# Reshaping a helical minibinder against an Arm DNA-binding domain

The starting design is a 93-residue minibinder whose three helices meet the strands and neighbouring loops of its target, an Arm DNA-binding domain-containing protein from Bacteroidales.

Target sequence: MKVLLYLKKSGLDKSGKAPIMGRITIGRSIAQFSCKLSCNPGLWNSRESRMDGKSREAVEINGRLENLLLSIQSTYQSLIAKGQSFDATDVKEQFQGSVQARCRLIERLGIYSSRRKKAISV

Starting binder: SNNLEGMSRKELEAALREAAEAYLKAEEEAAKDPDLTDEEVEDKGFEAFQKANQKIFDEVLKGVENDPKKKEKVIDEVNEVMLEKQVEVYDAQ

The predicted pose of the binder on its target:
Amino acid sequence: MKVLLYLKKSGLDKSGKAPIMGRITIGRSIAQFSCKLSCNPGLWNSRESRMDGKSREAVEINGRLENLLLSIQSTYQSLIAKGQSFDATDVKEQFQGSVQARCRLIERLGIYSSRRKKAISV
Amino acid sequence: SNNLEGMSRKELEAALREAAEAYLKAEEEAAKDPDLTDEEVEDKGFEAFQKANQKIFDEVLKGVENDPKKKEKVIDEVNEVMLEKQVEVYDAQ
């Protein structure tokens, strides 16, 4: 599994910040999500996937990005441990709000019986 | 770098750059519609990107579908170049 964090510079808001996006890749499977964070493009370090500087904003954003990457990695390891097949979409769905989606009674009843999970070699 | 089945490294890089550019182009066109939310615009971009990437995978995997080691190696190389070209396209904005 690979995760890319990148700035969508085409989506500048009124303050000149661009949204931080994430992409999960497993084999040929790709899933994309919003990190729900924004960064000034001049301060984004694409090689390090983080905001440059030591400002309060940079520390907070980089801390949230680190926690997000740890959460994605933890989700991936949980799916590996289940021993069933899964893809990048499965990691995204479980990472982003599986608790919220699973708390929605109608969706849980309808989705569970049709869900497929795959084991991916490590 | 080695040639992939049915596609040279240079051809692969060009195709994956085009896929990354298709993402941005699809978003630009979708953003002209005032009825689309930011999320719907993003979904249009990702849909175009996914479609282009899957066509590239279908092409490069034709010659290796029955060789698991070669298939995995080709997938890893395509994903590496895809990431590289996406970063180049986004940094050029």

Helix 1 of the binder reaches target Lys8, Ser10 and Gln32. Helix 2 lies along the target from Arg28 to Gln32, while helix 3 runs past target Gly27, Arg23, Leu4 and Tyr6 to Ser46.

All structures and binding effects here come from computation, not experiment. Each variant is compared with the reference, the best design up to that point. Changes always refer to binder residues.

## Leu24Arg

What happens when Leu24, a helix 1 residue with no steady target contact, becomes arginine?

The variant is far less likely to bind, by the model, and has no reliable pose. The leucine may support the binder's own fold, a role that a charged side chain would fill poorly.

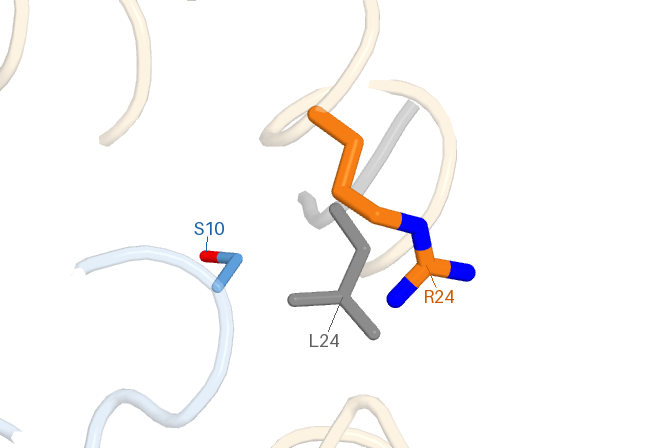
Leu24Arg is shown with target Ser10, with the old side chain gray, the new one orange and target residues blue. The close-ups each come from a single predicted structure, whose polar contacts are dashed; some don't hold up in repeat predictions, and the text doesn't count them.

## Phe46Leu

Phe46 in helix 2 rests against target Ile30, Ala31 and Gln32. How does the smaller leucine fare?

Predicted affinity rises, and this variant becomes the reference. Leu46 touches only Gln32, and binder Tyr23 and Glu42 lose their hydrogen bonds to that residue. However, binder Phe49 now reaches target Ile30, and Tyr90 hydrogen-bonds to target Arg23. Removing bulk may let the neighbours settle closer.

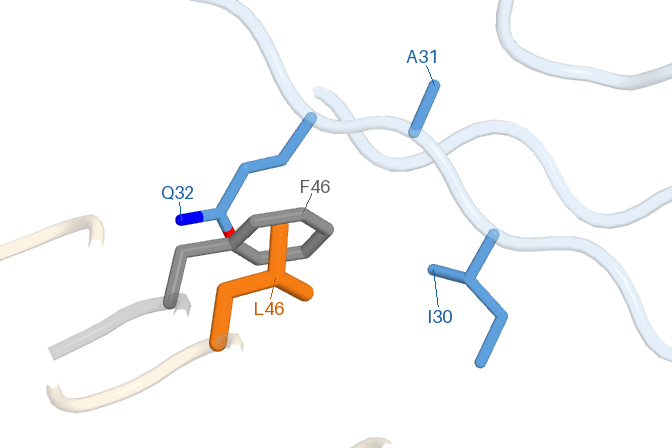
Phe46Leu is shown beside target Ile30, Ala31 and Gln32.

## Gln50Phe

Gln50 in helix 2 hydrogen-bonds to the backbone of target Ile30. What does phenylalanine do here?

It is predicted to diminish binding sharply, and the model cannot place the binder with confidence. A phenyl ring cannot replace the hydrogen bond, and probably leaves a polar backbone group without a partner.

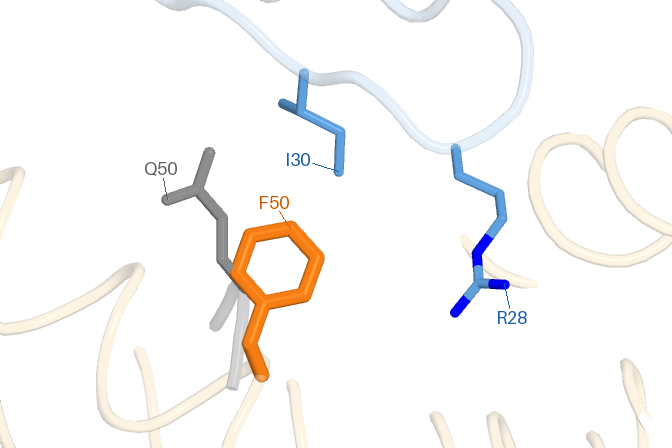
Gln50Phe is overlaid on the earlier pose, near target Arg28 and Ile30.

## Phe57Asp

Phe57 in helix 2 lies against target Arg28. What if it becomes aspartate?

The variant is predicted to bind more weakly. The binder adopts a different pose, in which Asp57 forms a salt bridge with target Arg116. The ring's broad contact with Arg28 probably helps hold the original arrangement in a way a short acid cannot.

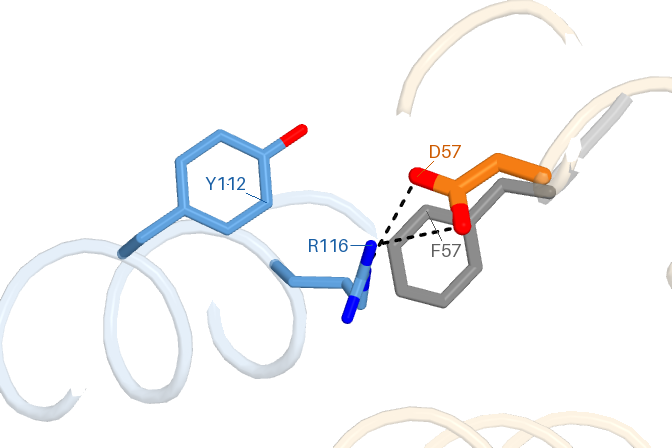
Phe57Asp is shown with target Tyr112 and Arg116, with the old binder overlaid on the variant's pose.

## Ile75Val

Ile75 in helix 3 touches target Gly27 and Arg28. How much does shortening it to valine matter?

Predicted affinity falls steeply. Val75 still meets Gly27 but no longer reaches Arg28, which also loses its contact with binder Leu61. Isoleucine's extra carbon seems to complete the packing around this target loop.

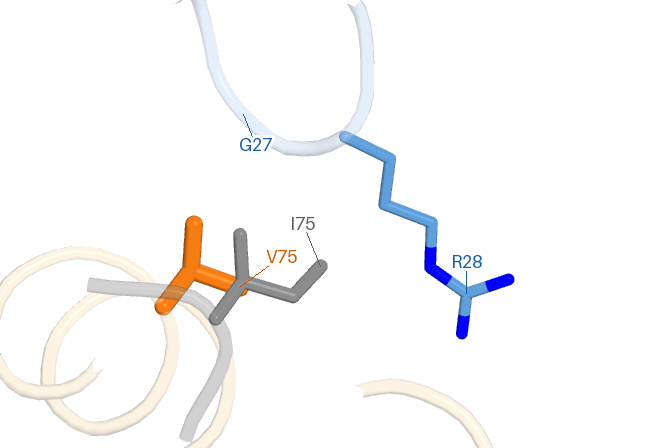
Ile75Val is shown beside target Gly27 and Arg28.

## Gln86Ala

Gln86 in helix 3 touches target Leu4 and hydrogen-bonds to target Arg23. What follows from changing it to alanine?

The variant is far inferior by the score, with no dependable pose. Alanine has neither the reach nor the polar tip of glutamine, so it probably gives up both interactions.

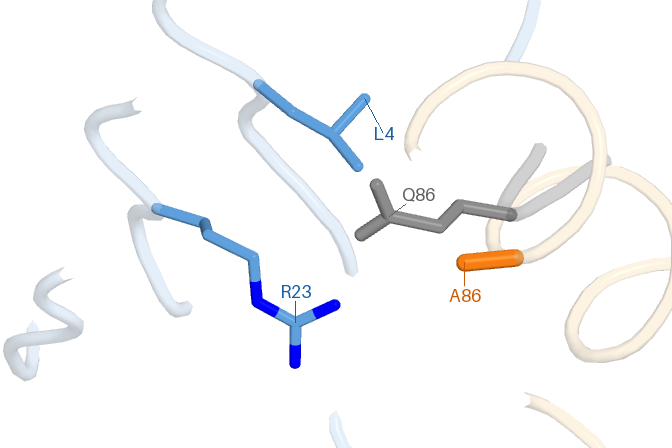
Gln86Ala is overlaid on the earlier pose, near target Leu4 and Arg23.

## Tyr23Gln + Glu27Trp

In helix 1, Tyr23 hydrogen-bonds to target Tyr6 and leans on Gln32, while Glu27 forms a salt bridge with target Lys8 and a hydrogen bond with Ser10. How do glutamine and tryptophan compare?

The pair is predicted to bind much more weakly. Gln23 hydrogen-bonds to target Arg23 and Trp27 settles against target Tyr6, but these contacts apparently do not make up for the old network. Neither change can be blamed alone.

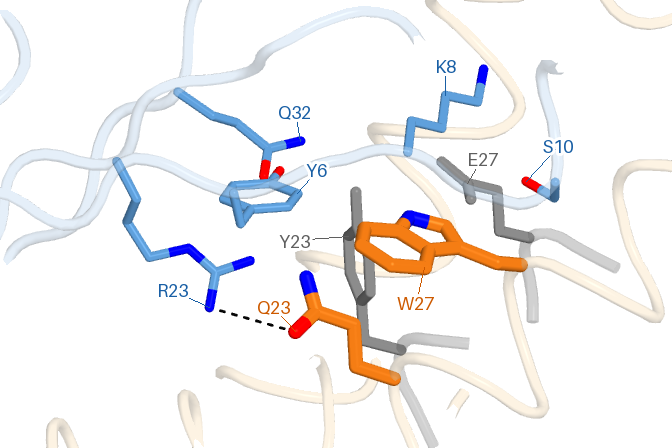
Tyr23Gln + Glu27Trp is shown with target Tyr6, Lys8, Ser10, Arg23 and Gln32.

## Gln54Glu

Gln54 in helix 2 hydrogen-bonds to target Arg28. What comes of swapping its amide for an acid?

The change is predicted to boost binding greatly and joins Phe46Leu in the reference. Glu54 only grazes Arg28, so direct contact does not explain the gain, though attraction between opposite charges may contribute. Elsewhere, binder Tyr23 meets target Arg23 and the backbone of Asp91 bonds to target Lys9, while Glu27 loses its salt bridge.

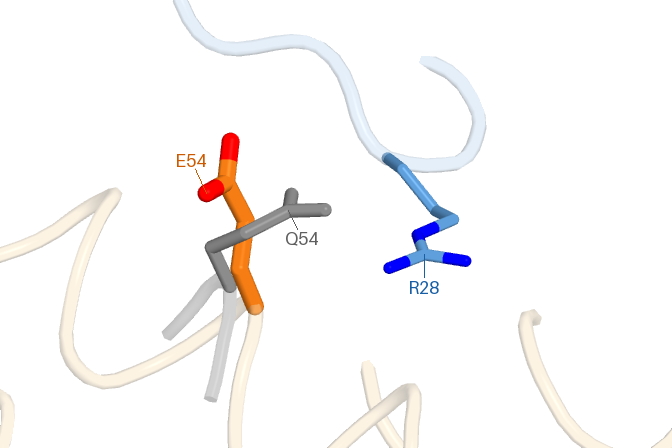
Gln54Glu is shown beside target Arg28.

## Val87Glu

Val87 in helix 3 sits against target Ser46 and Arg47. How does glutamate do in its place?

By the model, this variant is much less likely to bind. Despite the nearby arginine, Glu87 makes no lasting target contact, and binder Tyr23 loses its hold on target Tyr6 and Arg23. The change appears to give up packing without gaining a charge partner.

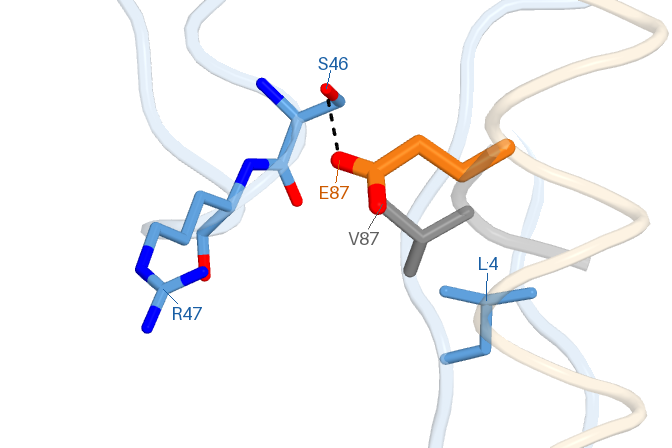
Val87Glu is shown with target Leu4, Ser46 and Arg47.

## Gln86His

What if Gln86, still touching target Leu4 and bonded to Arg23, becomes histidine?

Predicted affinity falls a long way. His86 keeps both interactions, but binder Gln50 and Asp91 lose hydrogen bonds, and Tyr90 no longer rests against target Arg23. The stiffer ring may satisfy its own partners while displacing other parts of the interface.

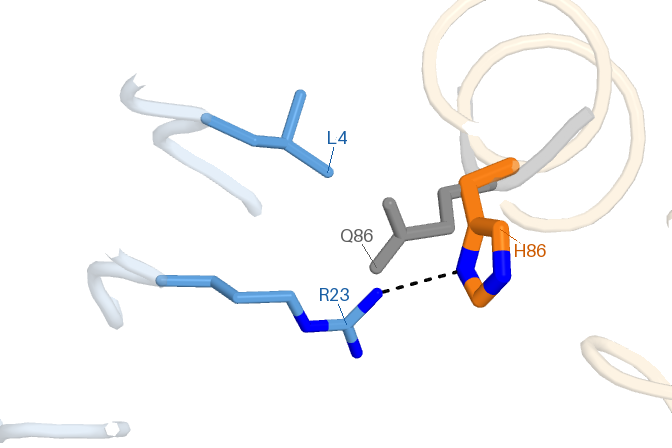
Gln86His is shown beside target Leu4 and Arg23.

## Phe57Tyr + Tyr90Leu

Phe57 lies against target Arg28, and Tyr90 in helix 3 covers target Leu4, Tyr6 and Arg23, hydrogen-bonding to the last. What do tyrosine at 57 and leucine at 90 do together?

Predicted binding is about the same, so the reference stays. Tyr57 keeps the Arg28 contact and adds a hydrogen bond to the backbone of target Gly27. Leu90 retains only Tyr6, though its backbone bonds to target Lys9 in place of Asp91's. A gain and a loss may be cancelling out.

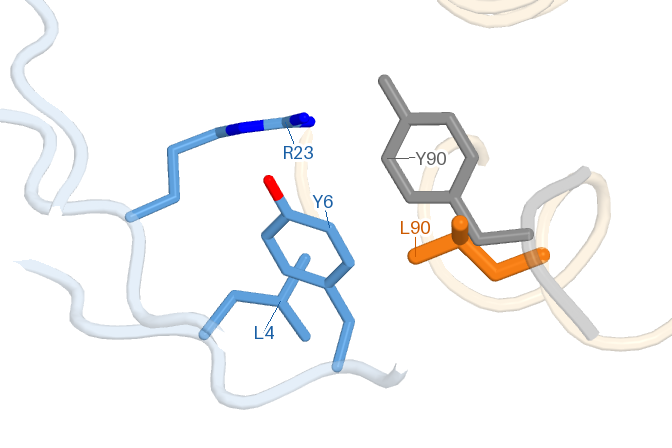
Tyr90Leu is shown with target Leu4, Tyr6 and Arg23.

## Asp91Glu

Asp91 in helix 3 hydrogen-bonds to target Ser46 and, through its backbone, to Lys9. What is the effect of a longer acid?

The variant is predicted to bind far more weakly. Glu91 only brushes those two residues, and binder Tyr90 loses its packing against target Arg23. With the charge unchanged, side-chain length is the likely cause.

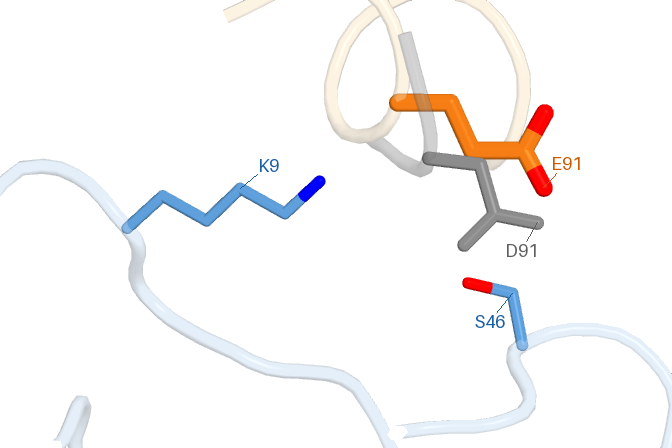
Asp91Glu is shown beside target Lys9 and Ser46.

## Phe57Tyr + Val87Lys

Phe57 contacts target Arg28, and Val87 contacts target Ser46 and Arg47. How does the design fare with tyrosine and lysine at these positions?

This variant is predicted to bind more tightly, and both changes enter the reference. Tyr57 again bonds to the Gly27 backbone while resting on Arg28. Lys87 lies against target Leu4, probably using its long hydrocarbon stem to make a contact that glutamate did not. Neither change is tested alone, so the credit belongs to the pair.

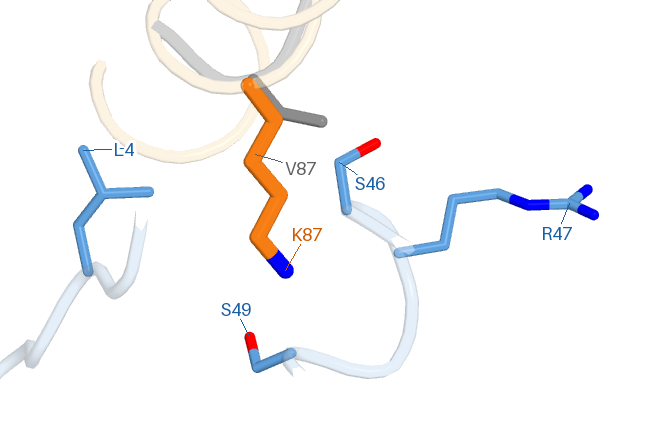
Val87Lys is shown with target Leu4, Ser46, Arg47 and Ser49.

## Glu27Asn + Tyr57Trp

Glu27 hydrogen-bonds to target Ser10, while Tyr57 engages target Gly27 and Arg28. What happens with asparagine and tryptophan instead?

Together they are predicted to diminish binding severely, and no trustworthy pose emerges. Asparagine may be too short to reach Ser10, and tryptophan is bulkier and lacks tyrosine's hydroxyl. Either or both could be responsible.

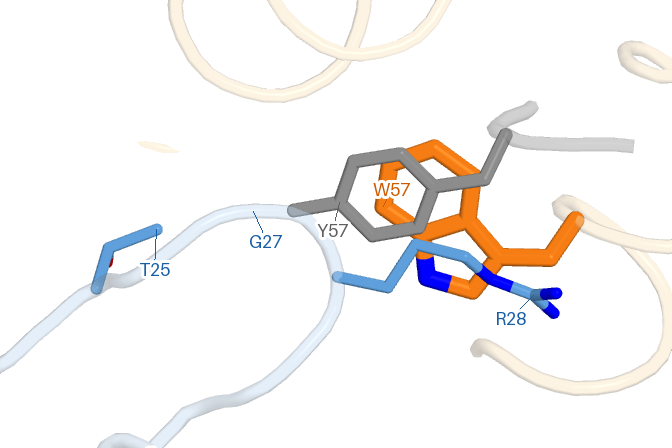
Tyr57Trp is shown with target Thr25, Gly27 and Arg28.

## Phe49Trp

Phe49 in helix 2 presses against target Arg23 and Ile30. How does a larger ring compare?

By the score, it is much inferior. Trp49 keeps both contacts, but binder Gln86 loses its hydrogen bond to target Arg23, and Glu42 its packing against target Lys8. The extra bulk may disturb the closely fitted group around Arg23.

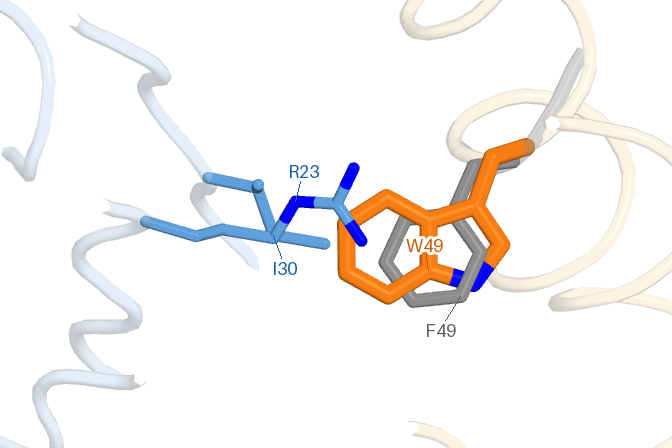
Phe49Trp is shown beside target Arg23 and Ile30.

## Glu27Ala + Phe49Tyr

With Glu27 bonded to target Ser10 and Phe49 against target Arg23 and Ile30, what do alanine and tyrosine bring?

Predicted affinity falls sharply. Ala27 has no stable target contact, while Tyr49 keeps the same partners as phenylalanine. The missing Ser10 bond or a poorly accommodated hydroxyl could explain the drop, but this variant cannot separate them.

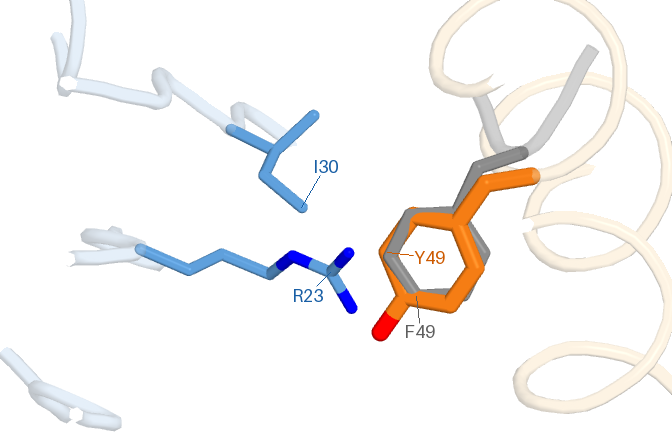
Phe49Tyr is shown beside target Arg23 and Ile30.

## The resulting design

The best design carries Phe46Leu + Gln54Glu + Phe57Tyr + Val87Lys. It is far more likely to bind than the starting design, by the model, and its interface is predicted with confidence.

Final binder: SNNLEGMSRKELEAALREAAEAYLKAEEEAAKDPDLTDEEVEDKGLEAFQKANEKIYDEVLKGVENDPKKKEKVIDEVNEVMLEKQKEVYDAQ

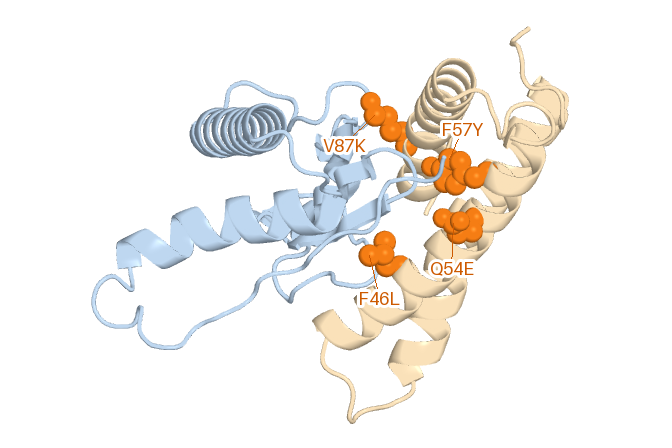
The whole final complex is shown with the target pale blue, the binder pale orange and the side chains that differ from the start as orange spheres.

## What this target wants from a binder

Around the target's Gly27 and Arg28 loop, the predictions favor both charge and packing. In the final model, binder Glu54 and Asp58 form salt bridges with Arg28, while Tyr57 and Ile75 lie against it. Position 57 suits a phenylalanine or tyrosine ring better than a short acid, and position 75 suits isoleucine better than valine.

Across the target's strands, the predictions favor a close fit over added bulk: leucine at binder position 46, phenylalanine at 49, and glutamines at 50 and 86 to bond with the Ile30 backbone and Arg23. Binder Tyr23 and Tyr90 also gather around target Arg23, and Lys87, favored together with Tyr57, covers target Leu4.

At the edges, the model prefers a short acid at 91 and appears to favor Glu27 near target Ser10, although position 27 is only ever changed as part of a pair. The predictions argue against rings at 50 and 86, alanine at 86, tryptophan at 49, glutamate at 87, and arginine in place of Leu24, even though that leucine has no steady contact with the target.